The target was TsaE from Cardiobacterium, a protein involved in making the tRNA modification threonylcarbamoyladenosine. The site combined a strand, neighbouring loops and a helical patch, with several tyrosines and some charged side chains.

Target sequence: MQQNFDIATLELLDAAVAEIRQHTKNKVYYLEGPLGAGKTAFVRSWLRQAGYPGAVQSPTYALMHEYYIGQHTIIHADLYRLATADELLYLDVRDWETRATYIFIEWAQNGGDLLPKADVICQFSYQNGCRTLSVTDVPCGKSRY

Starting minibinder, 72 residues: MPDVLEVELEILKEMLRKAAPEDKFAIISYANRLARKLLRKGDVSPEDINEFAEKFNQAVDEYAEYLERRRQ

Structure prediction before any mutation:
């Protein structure tokens, strides 16, 4: 199943996030797209709507950040600077699905087979001055990476 | 932020400054595990851990930028 969203403004991005959040069974989100296309803003909007009051920045150098909101743990990972997939073991990657309610991964192709399998692929595009988001549900038992 | 987290944050910052670049992930791993341990024990609130994590990530970014600037 695929949904397309215009995210040209923060209001449109927030509306897309609100709709996507209604799919409560989905846990693992791969965020794909070029720098500046809206990946981190998507996570920021999600966390704000979940009740997180603080600043949200991509964890480019630390690779991951855990957020604690009520009884939920949310993991945001940015693997842009990941040198080898084995570095994920320092981040306890095998425990992520057990500990977290939601997991957002930017640059997931750098993590290889150690990453939890995506439930959702979010493709961000920035072309001709337009920002768009394509959200694709990954069927149960099918792996993208 | 409680004193225990402020002390741990300063220790982690000093560890970052002394570490070789290849050791930074061990420091990051330690910080993450410490935060989870303190939260699980009930010694700190989720809000305090969130603030700690934000400040630690900022310190990691500052350390990484410092190293890149020294690369000439």
């Amino acid at each position: 199943m695929q949904q397309n969203f215009d995210i040209a403004t923060l209001e449109l991005l927030d509306a897309a996030v609100a709709e996507i959040r209604q799919h409560t069974k989905n846990k693992v989100y791969y965020l794909e797209g070029p720098l500046g296309a809206g990946k981190t803003a998507f996570v920021r909007s999600w966390l704000r709507q979940a009740g997180y009051p603080g600043a949200v920045q991509s964890p480019t150098y630390a690779l991951m950040h855990e957020y604690y909101i009520g009884q939920h743990t949310i993991i945001h990972a940015d693997l842009y600077r990941l040198a080898t997939a084995d570095e994920l073991l320092y981040l306890d990657v095998r425990d992520w699905e057990t500990r977290a309610t939601y997991i957002f991964i930017e640059w997931a192709q750098n993590g290889g087979d150690l990453l939890p399998k995506a439930d959702v692929i979010c493709q961000f595009s920035y072309q001709n001055g337009c920002r768009t988001l394509s959200v694709t549900d990954v069927p149960c038992g099918k792996s993208r990476y | 932020m409680p004193d225990v987290l402020e002390v741990e944050l300063e220790i982690l910052k000093e560890m970052l400054r002394k570490a070789a670049p290849e050791d930074k992930f061990a420091i990051i791993s330690y910080a993450n595990r410490l935060a989870r341990k303190l939260l699980r024990k009930g010694d700190v609130s989720p809000e305090d851990i969130n603030e700690f994590a934000e400040k630690f990530n900022q310190a990691v970014d500052e350390y990484a930028e410092y190293l890149e600037r020294r690369r000439q």

Every structure and outcome here was computationally predicted, and none has been tested in the lab.

At the start, the binder's second helix lay against target Glu87, Tyr90 and Asp92, while its third followed the target's strand and loop from Tyr68 back to Tyr61. Each mutant was built on and compared with the baseline, meaning the best design up to that point.

Arg36→Glu with Asn57→Arg was predicted to be severely damaging. In the second helix, binder Arg36 had formed salt bridges with target Glu66 and Asp92, despite sitting near the target's Arg99. In the third, Asn57 had hydrogen-bonded to target His65. The mutant could not be placed reliably. Putting an acid among acids was a plausible cause, though neither mutation was tested alone.

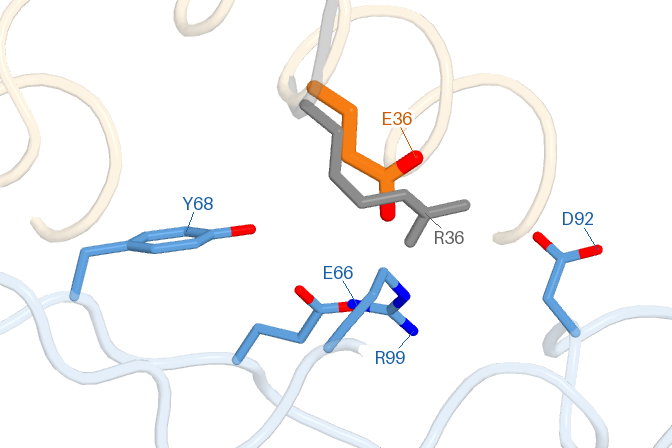
Arg36→Glu overlaid on the baseline pose near target Glu66, Asp92 and Arg99, with the old side chain gray, the new one orange and target residues blue. Only one of the repeated predictions is pictured each time, with dashes for its possible hydrogen bonds; only those that persist from model to model count as bonds in the text.

Ala26→Arg, in the second helix, was predicted to be strongly advantageous and became the baseline. Alanine had only grazed target Tyr90, whereas arginine packed against it and hydrogen-bonded to it. Binder Phe25 also picked up target Leu91. A long side chain with a polar tip probably suited a tyrosine, which offers both a flat ring and hydrogen-bonding groups.

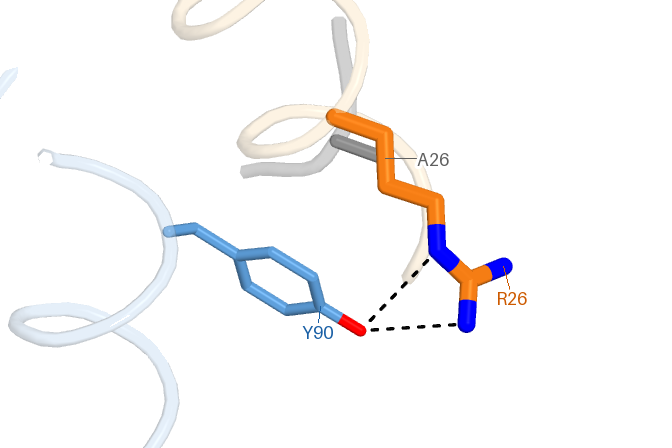
Ala26→Arg beside target Tyr90.

The prediction for Ser29→Trp with Asn57→Trp was heavily damaging. The tryptophans still touched target Tyr90 and His65, respectively, but the hydrogen bonds to the Tyr90 backbone and to His65 disappeared, and binder Phe25 lost target Leu91. The bulky rings may have kept the helices from settling closely.

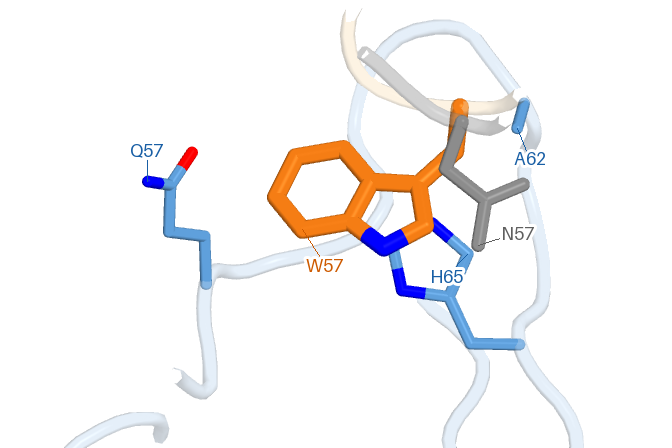
Asn57→Trp with target Gln57, Ala62 and His65.

Phe25→Tyr plus Asn50→Ala was predicted to be very damaging. Binder Phe25 had nestled among target Ala62, Leu63, Glu87, Tyr90 and Leu91. Asn50, in the third helix, had packed against target Tyr52 and Tyr68 and hydrogen-bonded to the latter's backbone. No trustworthy complex emerged. A hydroxyl in a mostly greasy patch could have been costly, as could removing the amide.

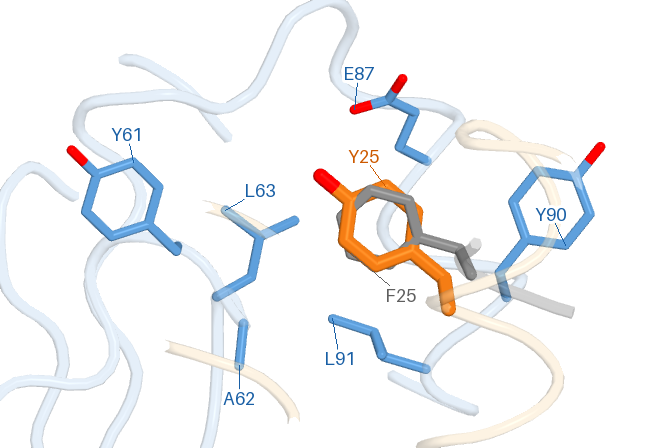
Phe25→Tyr among target Leu63, Glu87, Tyr90 and Leu91.

Combining Phe25→Arg and Asn57→Arg was also predicted to be highly damaging. Binder Arg25 formed a salt bridge with target Glu87 but gave up Ala62, Tyr90 and Leu91. Binder Arg57 exchanged the hydrogen bond to target His65 for bonds to Tyr52 and the Glu66 backbone, and contacts shifted along the third helix. The new polar interactions apparently did not repay the lost packing.

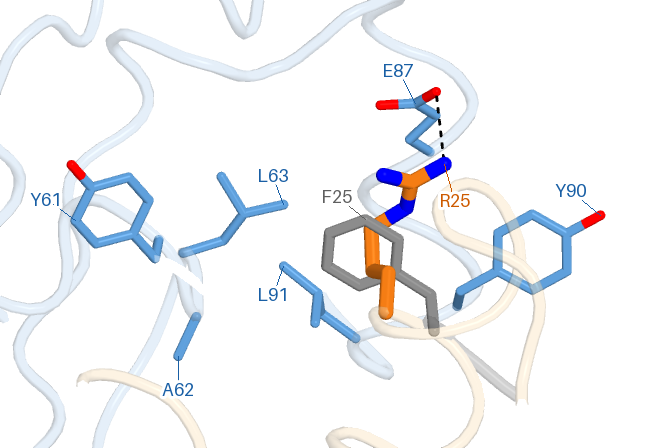
Phe25→Arg with target Leu63, Glu87, Tyr90 and Leu91.

On its own, Ile28→Val was predicted to be severely damaging. This second-helix isoleucine had rested on target Ala62, while valine, one carbon smaller, scarcely reached Ala62 or Leu91. Looser hydrophobic packing was the likely cost in this background.

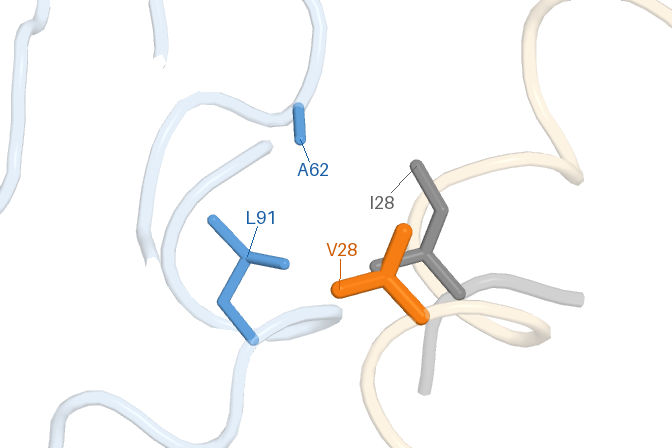
Ile28→Val near target Ala62 and Leu91.

Phe25→Ala with Ser29→Asp came out as very damaging in the prediction, with no dependable placement. Alanine removed the ring that had filled the patch around target Leu63 and Leu91. Aspartate replaced the hydroxyl bonded to the target's Tyr90 backbone, and may also have been repelled by target Asp92.

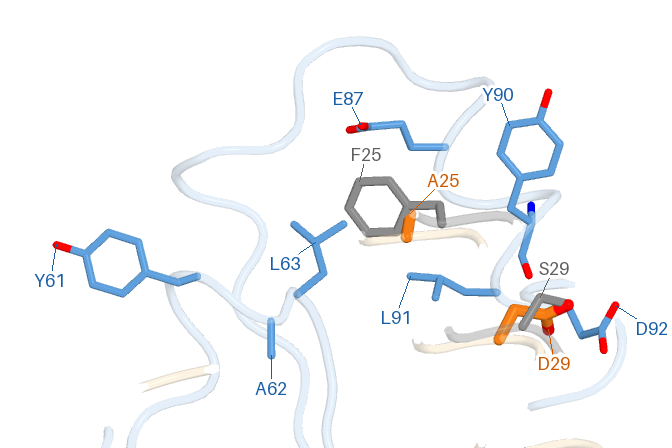
Phe25→Ala and Ser29→Asp with target Leu63, Tyr90, Leu91 and Asp92.

Asn50→Leu and Glu68→Leu, toward opposite ends of the third helix, were together predicted to be badly damaging. Binder Glu68 had hydrogen-bonded to target Tyr61 and paired with Arg81, while binder Asn50 had held the backbone of target Tyr68. Leucine side chains can do none of that, which may explain why the binding mode became uncertain.

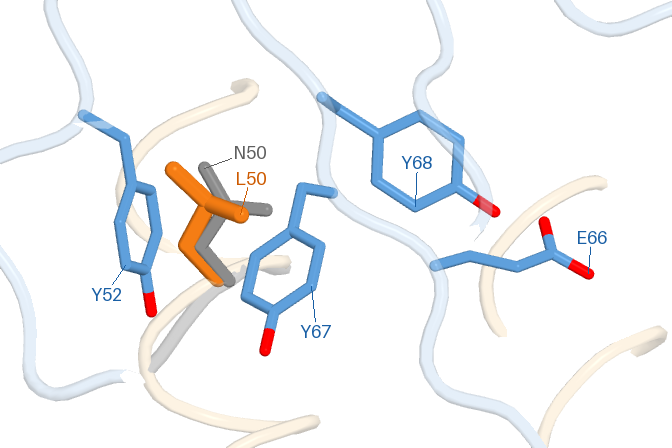
Asn50→Leu overlaid on the baseline pose near target Tyr52 and Tyr68.

Leu39→Ile with Asn57→Tyr was predicted to be damaging, though less drastically. In the second helix, Ile39 kept leucine's contact with target Tyr68. Binder Tyr57 lay against target His65 but hydrogen-bonded to the Glu66 backbone instead. Binder Ser29 and Asn32 gained target Asp92 and Glu66, respectively, while binder Arg36 lost its salt bridge to Asp92. These exchanges did not clearly explain the decline.

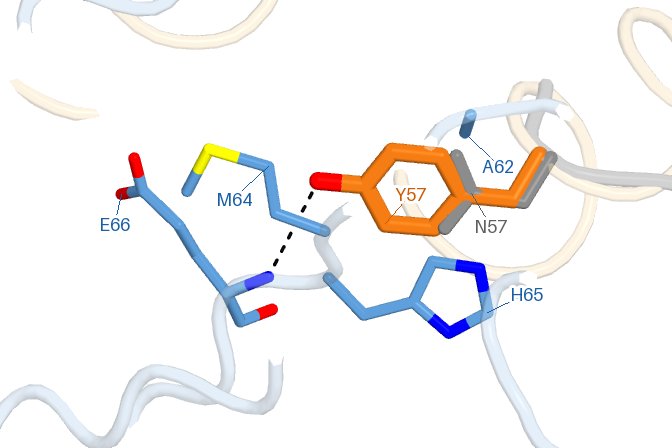
Asn57→Tyr beside target His65 and Glu66.

For Arg26→Phe with Pro46→Met, the predicted effect was strongly damaging. Phenylalanine kept the packing on target Tyr90 but lost the hydrogen bond. Methionine, early in the third helix, retained target Tyr68 and reached Gly70. Either the missing bond or the loss of proline's backbone rigidity could have outweighed that extra reach.

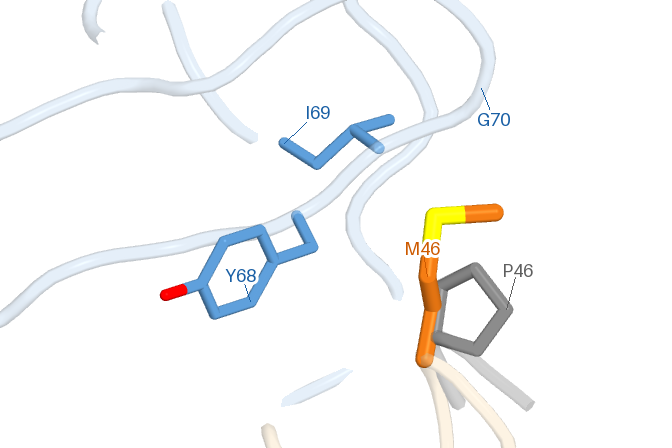
Pro46→Met with target Tyr68, Ile69 and Gly70.

The mutant carrying Phe25→Trp and Asn50→Glu was predicted to be severely damaging and had no convincing pose. Tryptophan may have been too large for the patch around target Leu63. Glutamate, unlike asparagine, had no side-chain hydrogen to donate to the backbone of target Tyr68.

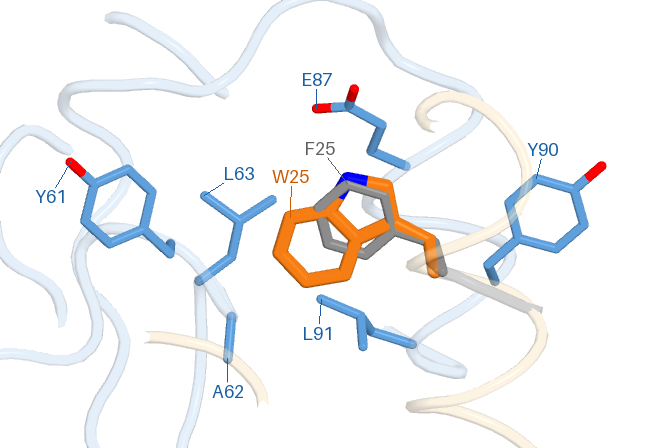
Phe25→Trp overlaid on the baseline pose among target Leu63, Glu87, Tyr90 and Leu91.

Pairing Asn50→Val with Asp61→Tyr gave another highly damaging prediction, again without a reliable complex. Valine removed the amide at the target's Tyr68 backbone and is a poor helix former. Binder Asp61 had packed against target Tyr61, where a larger ring may not have fitted.

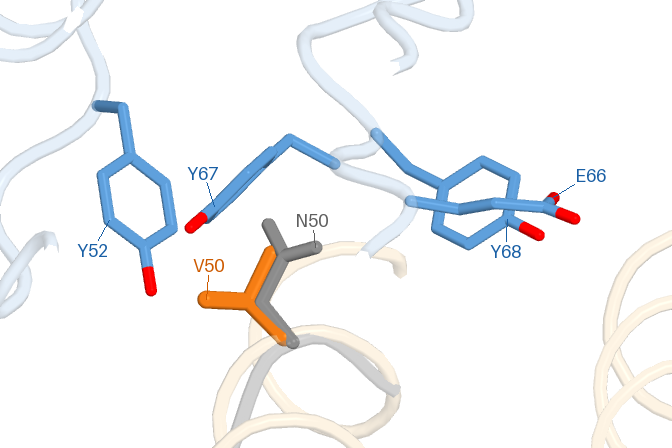
Asn50→Val overlaid on the baseline pose beside target Tyr52 and Tyr68.

Asp61→Met plus Glu68→Arg was predicted to be very damaging as well. Both binder acids had touched target Tyr61, and the charge reversal replaced a salt bridge to target Arg81 with likely repulsion. The mutant's position was too uncertain to confirm that reading.

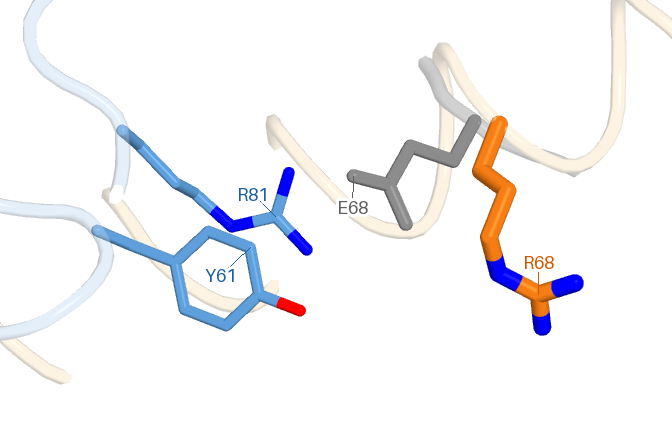
Glu68→Arg near target Tyr61 and Arg81.

Together, Ile28→Val and Asn57→Tyr were predicted to be advantageous, and both joined Arg26 in the baseline. Binder Val28 now packed against target Ala62 and Leu91, while Tyr57 lay on target His65 and bonded to the Glu66 backbone. Binder Ser29 switched its hydrogen bond from target Tyr90 to Asp92, which lost its salt bridge with binder Arg36. Binder Asn32 and Ala35 gained target Glu66 and Tyr68, respectively. Since valine alone had been very damaging, the tyrosine rescued it, perhaps by reseating the binder so that the shorter side chain could reach.

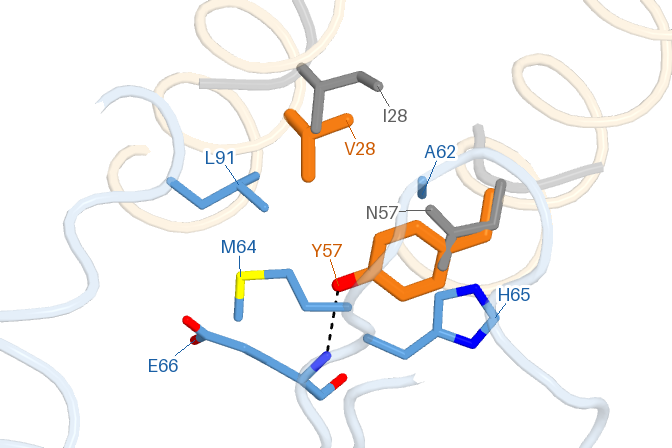
Asn57→Tyr and Ile28→Val with target Ala62, His65, Glu66 and Leu91.

Against that baseline, Ser29→Ile with Arg36→Ile was predicted to be heavily damaging. The mutations removed the hydrogen bond to target Asp92 and the salt bridge to target Glu66, and no credible pose remained. Branched hydrophobic side chains were probably a poor match for this acidic area.

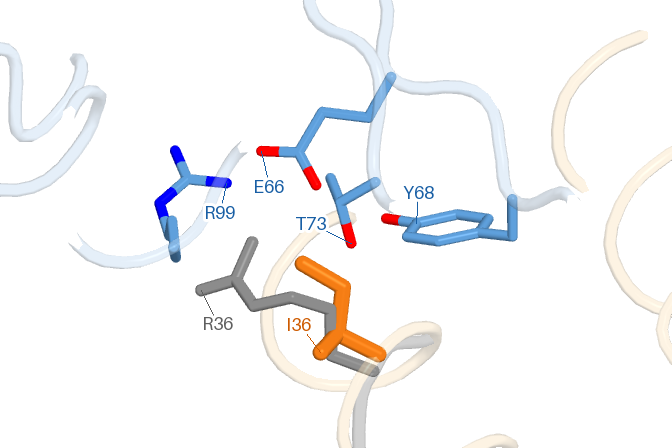
Arg36→Ile overlaid on the baseline pose near target Glu66, Tyr68 and Arg99.

A severely damaging prediction also followed Arg26→Asp with Tyr57→Glu, leaving the binding mode unresolved. In this baseline, binder Arg26 had rested on target Tyr90, and binder Tyr57 had engaged target His65 and the Glu66 backbone. The smaller, acidic replacements presumably could not reproduce that packing or donate the hydrogen bond.

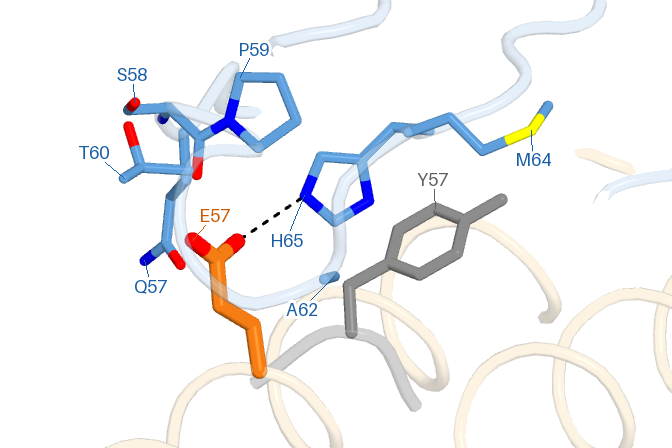
Tyr57→Glu with target Ala62, Met64 and His65.

Val7→Ala with Ala53→Leu was predicted to be advantageous, and both were carried forward. In the third helix, Ala53 had only brushed target Glu66, whereas leucine packed against Glu66 and Tyr68. Position 7, in the first helix, had no consistent target contact before or after. Filling space over the strand was the likelier explanation, although it was not isolated and binder Ala35 lost target Tyr68.

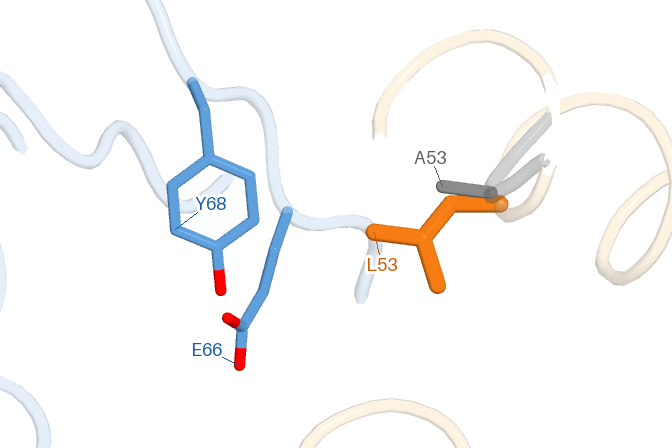
Ala53→Leu beside target Glu66 and Tyr68.

Phe25→Leu with Ser29→Gly came out as advantageous in the prediction and became the baseline. Binder Phe25 had by then been touching target Leu63, Glu87 and Leu91, and leucine added Ala62 and Tyr90. Glycine surrendered serine's hydrogen bonds, at that stage to both target Asp92 and the Tyr90 backbone. However, binder Arg36 regained its salt bridge to Asp92, and binder Asp61 bonded to the backbone of target Tyr61. The smaller pair may have allowed a closer fit.

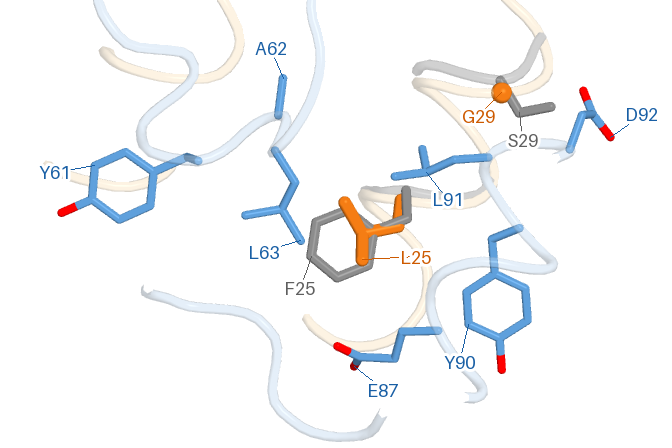
Phe25→Leu and Ser29→Gly with target Ala62, Leu63, Tyr90, Leu91 and Asp92.

That mutant was the best overall, predicted to be far better than the start and to have a confidently modelled interface. It carried Val7→Ala, Phe25→Leu, Ala26→Arg, Ile28→Val, Ser29→Gly, Ala53→Leu and Asn57→Tyr.

Final sequence: MPDVLEAELEILKEMLRKAAPEDKLRIVGYANRLARKLLRKGDVSPEDINEFLEKFYQAVDEYAEYLERRRQ

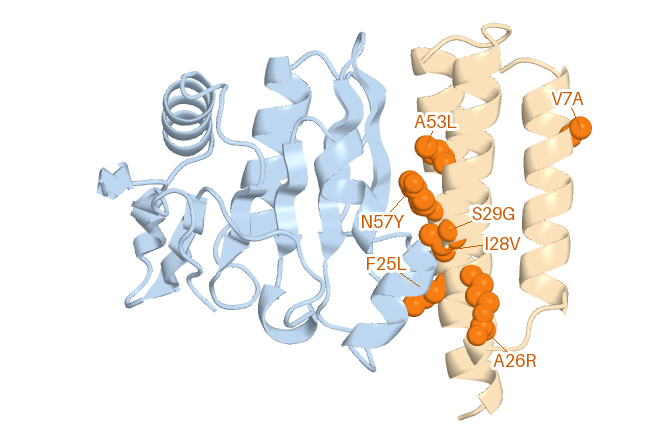
The final complex, with the target pale blue, the binder pale orange and side chains that differ from the start as orange spheres.

On the binder's second helix, the predictions favored a medium-sized hydrophobic residue at 25 against target Leu63 and Leu91, arginine at 26 against target Tyr90, a very small residue at 29, and arginine at 36 for target Glu66 and Asp92. On the third, they favored asparagine at 50 and leucine at 53 around target Tyr68, tyrosine at 57 against target His65 when paired with valine at 28, and acids at 61 and 68 by target Tyr61, the latter also pairing with Arg81.

They went against mutants with tiny, charged or oversized residues at binder position 25, bulk at 29, no amide at 50, or a lost or reversed charge at 36 or 68. Most of that evidence came from paired mutations, and as binder Val28 showed, a side chain's predicted value could depend on its partner.